The surface this antibody Fv covers is a patch of β-strands, bordered by helices and loops, on a DUF4286 family protein from Bacteroidota. The sequence shown may be one domain of that protein. Every structure and binding outcome here is a computed prediction, with no affinity measurement behind it.

Target: MEVKESTANEMLYNVTVSIEPSLEPDWLLWMQTIHIPEVLKTQCFSRCVLSKVNGNEPNECTYSILYWAKDQVALNHYFNTYAEELQQQHKLRYDGNFVAFRTTMDLINTILA

Starting design: VH: QVQLVQSGGGVVQPGRSLKLSCLASGYRFSISIMNWVKQRPGRGLEWIGRILVVNGKTHYNQDFKDRFTISRDKSKNTLYLQMNSLRPEDTAVYYCARDSDEKLVDWGQGTLVTVSS VL: DIQMTQSPSTLSASVGDRVTITCKASENVNYQLSWYQQKPGKAPKLLIYGAKTLQTGVPSRFSGSGSGTDFTLTISSLQPDDFATYYCGQNSNEPGTFGQGTKVEVK

Structure prediction before any mutation:
């Protein structure tokens, strides 16, 4: 069994999504079974972590979808080649019922316990 | 039809406070991202910050974070900008704008704030 | 912060002219660049997003191009309604930032 650490040039791409509560079960199923796998199939990202944000509001459904890109080149390739179409797929299904906010980050270090 | 109707401007003395309002209609305000943008007379646009209406989470341009607070009232479909310790350089038109997919798709008519002694 | 630099600051043109405005970002913004039009006394209006996509209702004489750091807004045949100030902007990296503006005025 071989474990490889990330390179020094890794990039993180986070998408924060707030989804209409009545659509949350459908959105979670579609994200996990269709959309995130399609993003990963582009081979621009090696990993995705989907997390629900613990909110202050009783009907808030906010999620973090965090992707790891091996470097800036991979991240640029995703945006130039795949992002518009994949974002349009999400928009066609949920427009009017979600908002999204996107952040890119330089991975500084991963520190293990 | 999306409408953003602004109010609350006026002339105030330096050091005073003012609260601007932006009333939203024609879309689901409760699940939206709203922004404030400043434009000094004869100058360009300057982003103040944004708020995720669903939970009240805000992000600010650091130049404004100390004195300006963005808030909202979901039940009134209203966005607010609280401006404290006003200075002459705060004299500007202030716009609210709806963010859709990281672009500002709808803008209010603007509110003039004049800070002078 | 990502600085957005527009060129030229002012442009004199006649109806029918091809007008080109450039916007340079100090850091990579990929394709996440918008163009706004503002007339005196009015709020800005979104023209183009994603560097090249026209907002609904925007005439086809407007076009956008570029990615990364270098972007261009083109008006293929300037009309009287197009005399205005144009801003590029990005809202993908905090803080959101705008170019200084390009005023397109009657020659």
């Amino acid at each position: 069994m071989e474990v490889k650490e990330s390179t020094a040039n890794e990039m993180l791409y986070n998408v924060t999504v707030s989804i209409e509560p009545s659509l949350e079960p459908d959105w979670l199923l579609w994200m996990q079974t269709i959309h995130i796998p399609e993003v990963l199939k582009t081979q621009c990202f090696s990993r995705c972590v989907l997390s629900k944000v613990n909110g202050n509001e009783p009907n808030e459904c906010t999620y973090s979808i965090l992707y790891w890109a091996k470097d800036q080149v991979a991240l640029n390739h995703y945006f130039n080649t795949y992002a518009e179409e994949l974002q349009q797929q999400h928009k066609l299904r949920y427009d009017g019922n979600f908002v999204a906010f996107r952040t890119t980050m330089d991975l500084i270090n991963t520190i293990l316990a | 039809q999306v409408q953003l109707v602004q109010s609350g401007g006026g002339v105030v003395q330096p050091g005073r406070s003012l609260k601007l309002s932006c009333l939203a209609s024609g879309y689901r305000f409760s699940i939206s991202i709203m922004n404030w943008v400043k434009q000094r007379p004869g100058r360009g646009l300057e982003w103040i910050g944004r708020i995720l209406v669903v939970n009240g989470k805000t992000h600010y341009n650091q130049d404004f974070k100390d004195r300006f607070t963005i808030s909202r009232d979901k039940s009134k479909n209203t966005l607010y900008l609280q401006m404290n310790s006003l200075r002459p350089e705060d004299t500007a038109v202030y716009y609210c704008a709806r963010d859709s997919d990281e672009k500002l798709v709808d803008w209010g008519q603007g509110t003039l704030v004049t800070v002078s002694s | 912060d990502i600085q957005m630099t527009q060129s030229p600051s002012t442009l004199s043109a006649s109806v029918g002219d091809r007008v080109t405005i450039t916007c340079k970002a100090s850091e990579n913004v990929n394709y996440q660049l918008s163009w706004y039009q503002q007339k005196p006394g009015k709020a800005p209006k979104l023209l183009i997003y994603g560097a090249k996509t026209l907002q609904t209702g925007v005439p086809s004489r407007f076009s956008g191009s570029g990615s990364g750091t270098d972007f261009t807004l083109t008006i293929s045949s300037l009309q009287p309604d197009d005399f205005a100030t144009y801003y590029c902007g990005q809202n993908s990296n905090e803080p959101g930032t705008f170019g200084q503006g390009t005023k397109v005025e009657v020659k």

Numbering runs sequentially along each chain and follows no antibody scheme. Binder residues carry VH or VL, and residues without that prefix belong to the target. Each candidate is made from, and compared with, the incumbent, the best design so far, which at first is the starting design.

What would you expect if VH N55D + VL N30G were applied to the binder? Expect much weaker predicted binding. In the incumbent, VH Asn55 in CDR-H2 hydrogen-bonds to Glu60, and VL Asn30 in CDR-L1 rests against Phe79. The candidate has no reliable pose. Aspartate would put a negative charge beside Glu60, and glycine leaves no side chain for Phe79, so either edit could be responsible.

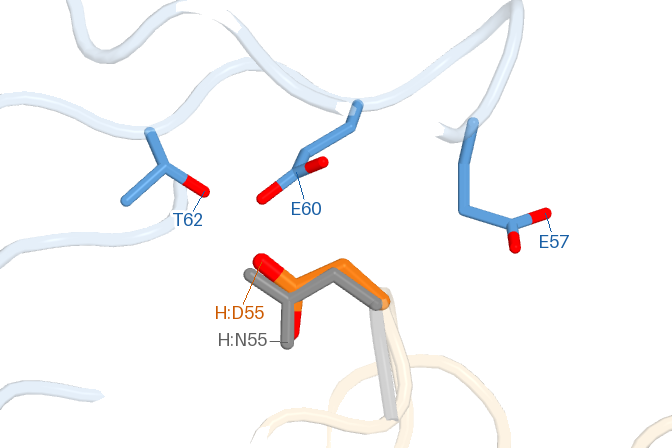
VH N55D, laid onto the earlier pose near Glu57, Glu60 and Thr62, with the old side chain gray, the new one orange and target residues blue. Dashes in these pictures mark polar contacts in a single prediction; the text goes by what most predictions agree on, which may be fewer bonds.

Is the VH E102Y candidate likely to gain or lose affinity? It is predicted to lose a great deal. VH Glu102 in CDR-H3 lies against Arg102 and hydrogen-bonds to its backbone. With tyrosine, the model cannot place the binder with confidence. A bulky, neutral ring is probably a poor substitute for a flexible acid beside this arginine.

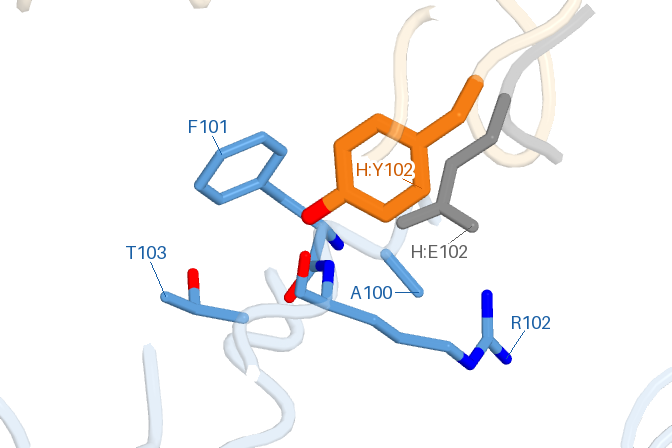
VH E102Y, laid onto the earlier pose beside Ala100, Phe101, Arg102 and Thr103.

Weaker or stronger: the binder with VH H59Y? Far weaker, by prediction. VH His59 in CDR-H2 sits against Phe101, on one of the strands. Tyrosine might seem a natural partner for that ring, yet no dependable pose emerges. Its extra length may not fit, though the contacts cannot establish this.

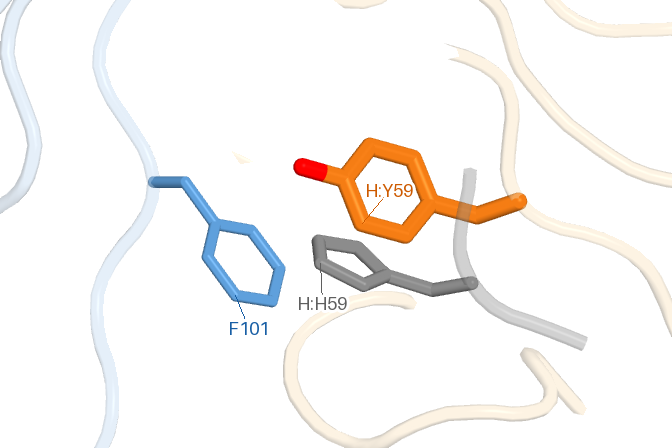
VH H59Y beside Phe101.

Does VH N55D + VH D101N bring stronger binding than the incumbent's? No, modelled binding weakens sharply, and the pose is uncertain. VH Asp101 in CDR-H3 forms salt bridges with Lys91 and Arg102, which neutral asparagine cannot do. The other edit again sets an acid beside Glu60. Both candidates carrying VH N55D fare badly, which casts suspicion on it without isolating it.

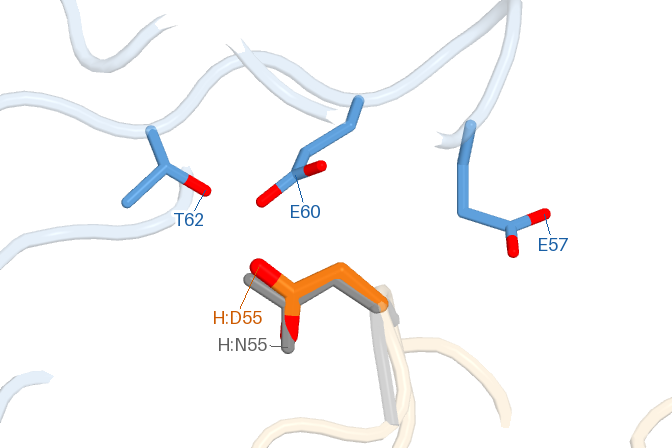
VH N55D, laid onto the earlier pose among Glu57, Glu60 and Thr62.

If VH R28E + VH R50P were made, would the binder lose its grip? Yes, its predicted grip would loosen greatly, leaving no trustworthy pose. VH Arg28 in CDR-H1 makes a salt bridge with Glu20 and a hydrogen bond to Asn97, so reversing its charge should turn attraction into repulsion. VH Arg50 only grazes Phe101, but proline could distort the backbone at the start of CDR-H2. The two effects cannot be separated.

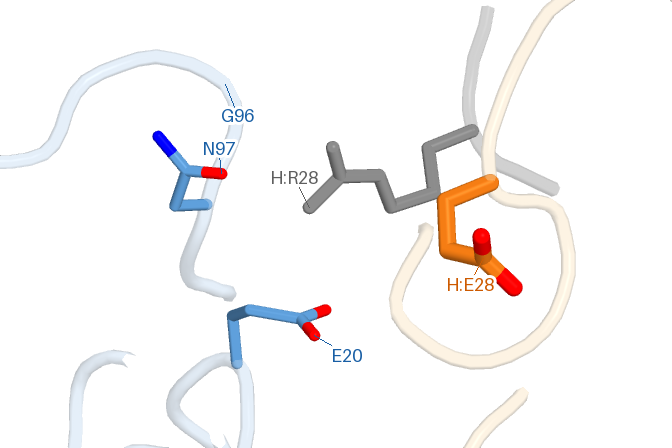
VH R28E near Glu20, Gly96 and Asn97.

What would you expect from VL N30F + VL K52S? Expect roughly unchanged binding in the model. VL Phe30 keeps the asparagine's contact with Phe79 and adds Asn76, while VL position 52 in CDR-L2 makes no lasting contact as either lysine or serine. Elsewhere, Arg102 loses its salt bridge to VH Asp101 and its backbone hydrogen bond to VH Glu102. Gains and losses may cancel, and the starting design remains the incumbent.

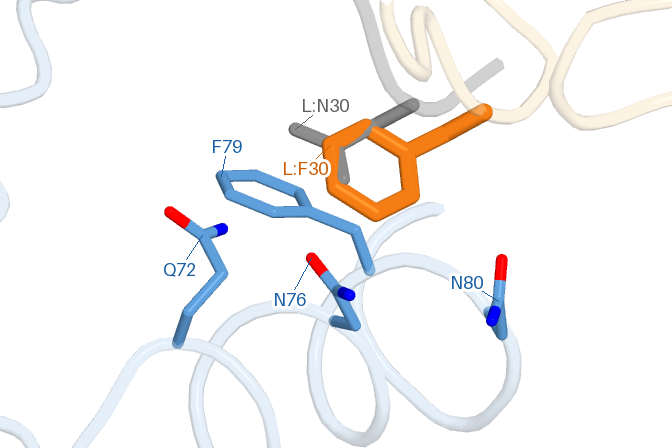
VL N30F with Gln72, Asn76, Phe79 and Asn80.

Is VL Y31P + VL Q32W likely to gain or lose affinity? It is predicted to gain a great deal, and it becomes the incumbent. In CDR-L1, VL Gln32 only brushes Arg102, whereas tryptophan lies against Tyr13, Phe79, Arg102 and Thr104, spanning strands and helix. Its broad ring suits both aromatic neighbors and the flat face of an arginine.

VL Pro31 keeps the tyrosine's contact with Phe79 and may stiffen the loop, while VL Asn30 trades Phe79 for a hydrogen bond to Asn76. The tryptophan's contacts are the more visible change, but the credit belongs to the pair.

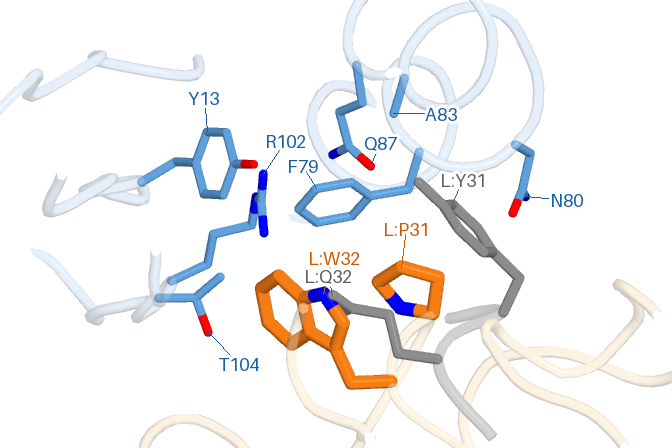
VL Y31P + VL Q32W amid Tyr13, Phe79, Asn80, Ala83, Gln87, Arg102 and Thr104.

Weaker or stronger: the binder with VL N30F alone? Neither, according to the prediction, so the incumbent stays. The asparagine's hydrogen bond to Asn76 gives way to a ring lying along Asn76, Phe79 and Asn80. The added packing seems only to repay the lost polar contact.

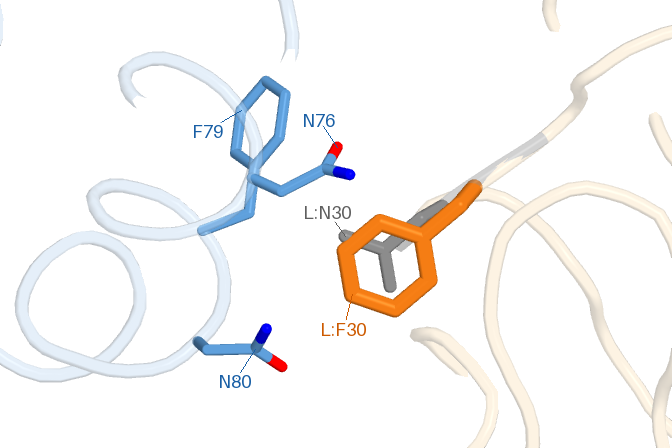
VL N30F alongside Asn76, Phe79 and Asn80.

Does VH I31F bring stronger binding than the incumbent's? Yes, stronger binding is predicted, and the edit is carried forward. VH Ile31 in CDR-H1 touches Ser18, Ile19, Asn97, Phe98 and Val99. Phenylalanine keeps all but Ser18 and reaches Glu20, while VL Asn28 loses a hydrogen bond to Gln72. Since the neighbors hardly change, the benefit probably comes from a larger, flatter side chain fitting this partly hydrophobic patch more fully.

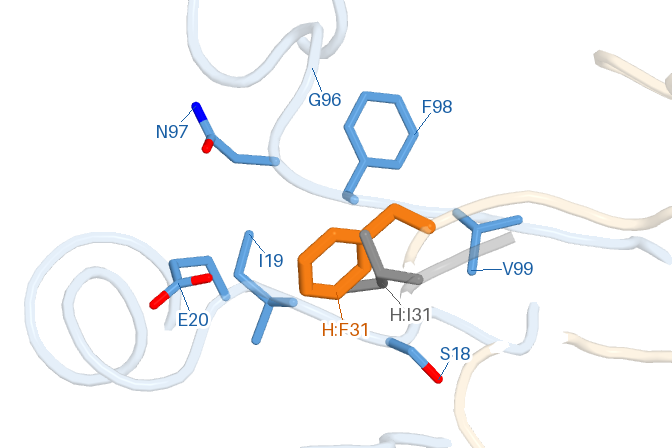
VH I31F against Ser18, Ile19, Glu20 and the stretch from Gly96 to Val99.

If VH R50F + VL Y49M were made, would the binder lose its grip? No, its modelled grip stays about the same, and neither edit is kept. VH Phe50 settles on Phe101, which the arginine only skims, and VH Val54 gains Ser18. However, VH Leu52 loses Phe101, so one hydrophobic partner seems simply to replace another. In the framework, VL Met49 gives up the tyrosine's faint contact with Glu84.

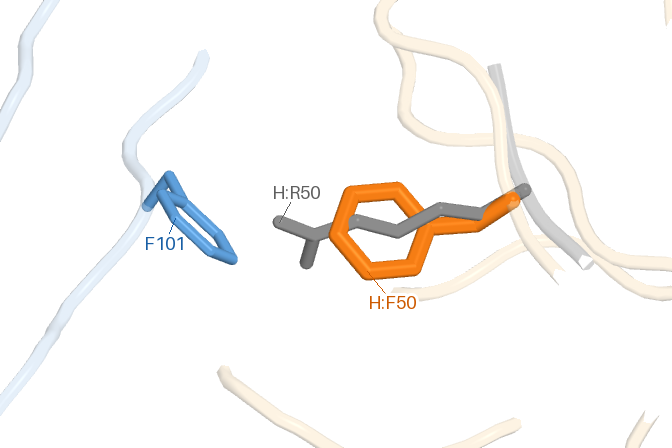
VH R50F next to Phe101.

What would you expect from VH V54I + VH D101E? Expect little change in predicted binding, so the incumbent stands. VH Ile54 in CDR-H2 rests on Glu60, which valine only grazes. VH Glu101 keeps the aspartate's charge but loses its salt bridges to Lys91 and Arg102, perhaps because the longer side chain misplaces the acid. VH Leu52 also shifts from Phe101 to Val99, and VL Asn28 regains Gln72. Either these changes compensate, or those bridges matter less than they appear to.

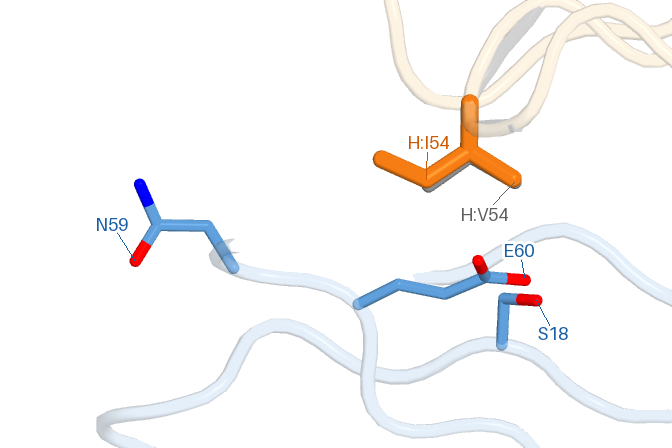
VH V54I near Ser18, Asn59 and Glu60.

Is VH S100E likely to gain or lose affinity? Likely neither; computed affinity holds, and the edit is dropped. VH Ser100 in CDR-H3 has no persistent contact with the target. Glutamate forms a salt bridge with Lys91 but also comes close to Asp95, and that repulsion may offset the attraction.

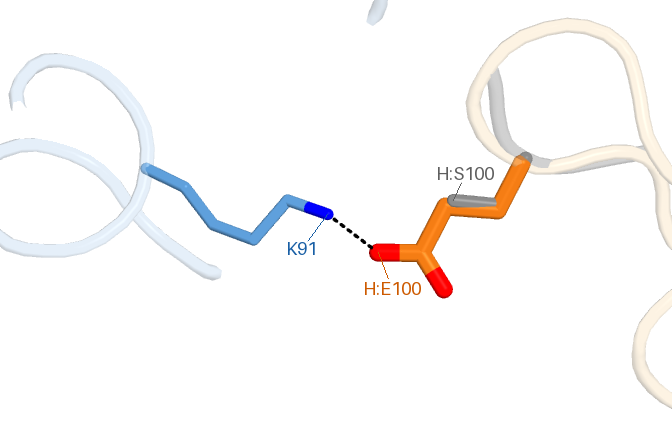
VH S100E near Lys91.

Weaker or stronger: the binder with VL N30F + VL W32F? Neither, in the model, and the incumbent is retained. VL Phe32 still covers Arg102 and Thr104 but falls short of Tyr13 and Phe79. VL Phe30 exchanges the hydrogen bond to Asn76 for packing on Asn76 and Phe79, and several contacts shift elsewhere. A smaller aromatic at VL position 32 thus appears acceptable, at least with a second ring covering Phe79.

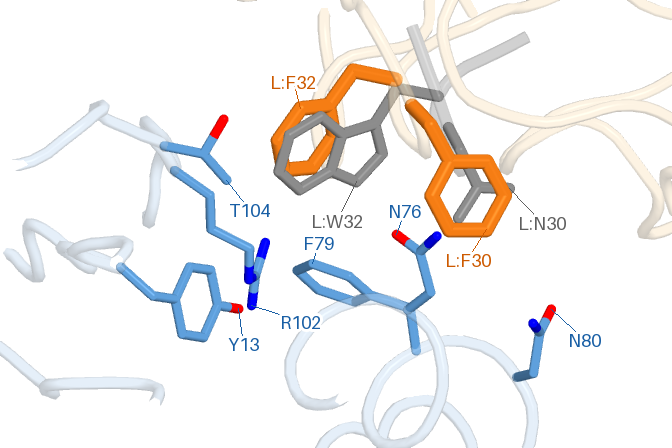
VL N30F + VL W32F with Tyr13, Asn76, Phe79, Asn80, Arg102 and Thr104.

Does VH F31I + VH N55K bring stronger binding than the incumbent's? No, predicted binding weakens greatly. Restored to isoleucine, VH position 31 keeps Asn97 and Phe98 but loses Ile19, Glu20 and Val99. VH Lys55 replaces the hydrogen bond to Glu60 with a salt bridge and touches Thr62, and other CDR-H2 residues gain Phe101 and Ser18. These additions do not rescue the candidate. Undoing a helpful edit probably explains part of the fall, and the lysine's share is unknown.

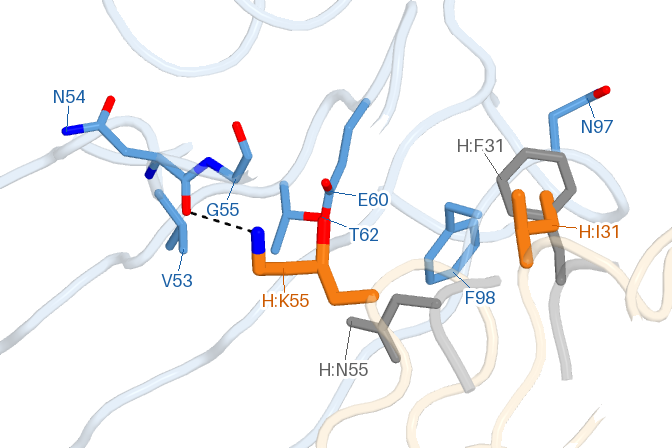
VH F31I + VH N55K with Val53, Asn54, Gly55, Glu60, Thr62, Asn97 and Phe98.

If VL N30F + VL E94L were made, would the binder lose its grip? No, its predicted grip would tighten, making this candidate the incumbent. VL Phe30 again swaps the hydrogen bond to Asn76 for packing along Asn76, Phe79 and Asn80, and VL Lys52 gains a hydrogen bond to Asn80. VL position 94 in CDR-L3 makes no stable contact before or after. VL N30F alone is neutral on an earlier incumbent, so removing the acid may help indirectly, but the contacts do not settle the cause.

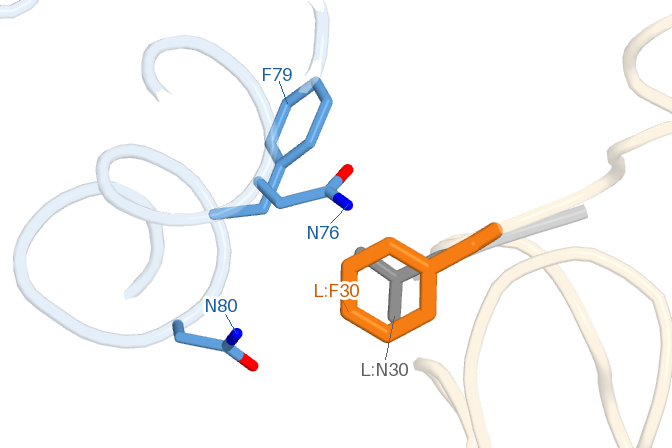
VL N30F beside Asn76, Phe79 and Asn80.

What would you expect if VH S100E were applied to this incumbent? Expect roughly unchanged binding in the prediction, so the serine stays. Where serine makes no lasting contact, glutamate again pairs with Lys91 while approaching Asp95. Getting the same result on two backgrounds suggests that an acid here costs about as much as it earns.

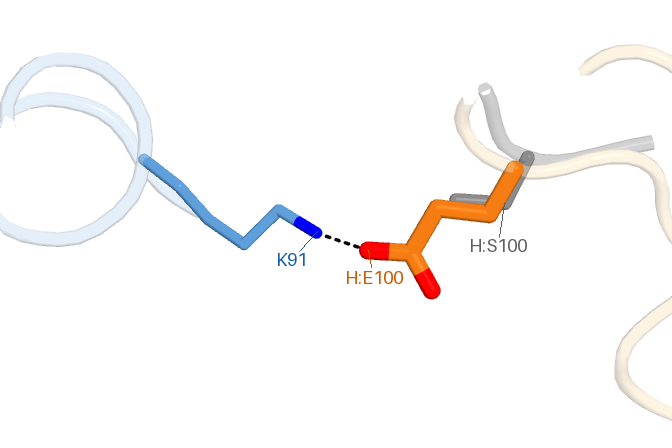
VH S100E alongside Lys91.

Is VH I33V likely to gain or lose affinity? It is predicted to lose affinity, and the edit is not kept. VH Ile33 in CDR-H1 presses on Val99 and Phe101. Valine, one carbon smaller, only brushes Val99 and misses Phe101, probably leaving a gap over the hydrophobic strand.

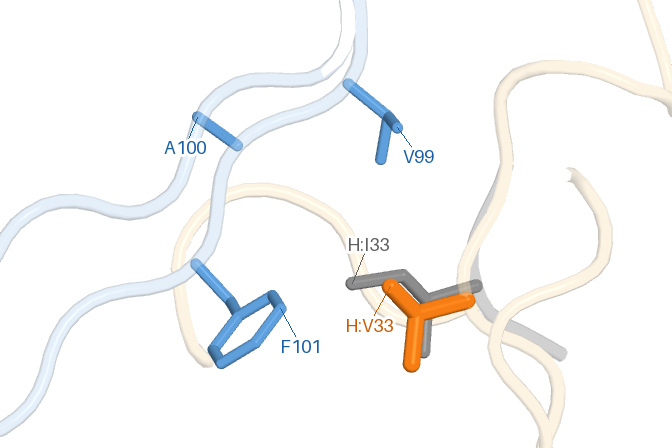
VH I33V over Val99, Ala100 and Phe101.

The best design overall carries VH I31F + VL N30F + VL Y31P + VL Q32W + VL E94L. It is predicted to bind far better than the starting design, with a confidently modelled interface.

Final design: VH: QVQLVQSGGGVVQPGRSLKLSCLASGYRFSFSIMNWVKQRPGRGLEWIGRILVVNGKTHYNQDFKDRFTISRDKSKNTLYLQMNSLRPEDTAVYYCARDSDEKLVDWGQGTLVTVSS VL: DIQMTQSPSTLSASVGDRVTITCKASENVFPWLSWYQQKPGKAPKLLIYGAKTLQTGVPSRFSGSGSGTDFTLTISSLQPDDFATYYCGQNSNLPGTFGQGTKVEVK

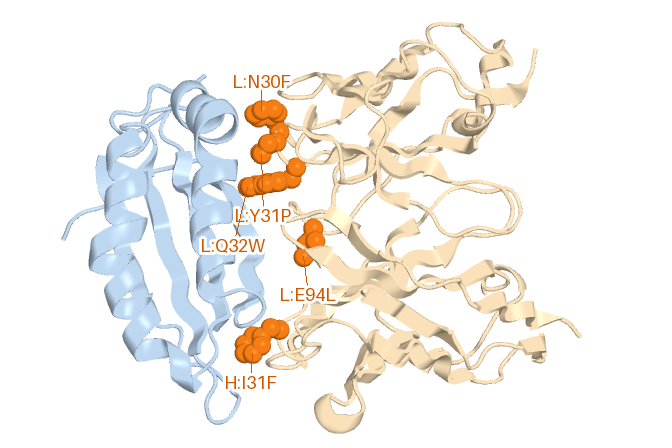
The whole final complex, with the target pale blue, the binder pale orange and the side chains that differ from the start as orange spheres.

For this target, the predictions favor well-fitted hydrophobic packing in two places. VH position 31 wants phenylalanine against Ile19, Phe98 and Val99, with isoleucine at VH position 33 reaching Val99 and Phe101. CDR-L1 does well with VL Pro31 on Phe79 and an aromatic at VL position 32 over Arg102 and Thr104, where tryptophan also reaches Tyr13 and Phe79. VL Phe30 improves the prediction only in company with VL Leu94.

Around that packing, the predictions favor keeping a positive VH Arg28 by Glu20, a neutral, hydrogen-bonding VH Asn55 by Glu60, and an acidic VH Glu102 on Arg102. VH Asp101 bridges Lys91 and Arg102, though glutamate is tolerated alongside VH V54I. Avoid tyrosine at VH positions 59 and 102, and smaller side chains at VH positions 31 and 33. Be wary of charge at VH position 55, acid at VH position 28, proline at VH position 50, asparagine at VH position 101 and glycine at VL position 30, all seen only in paired edits that fare badly. An extra salt bridge to Lys91, with Asp95 close by, brings no predicted gain.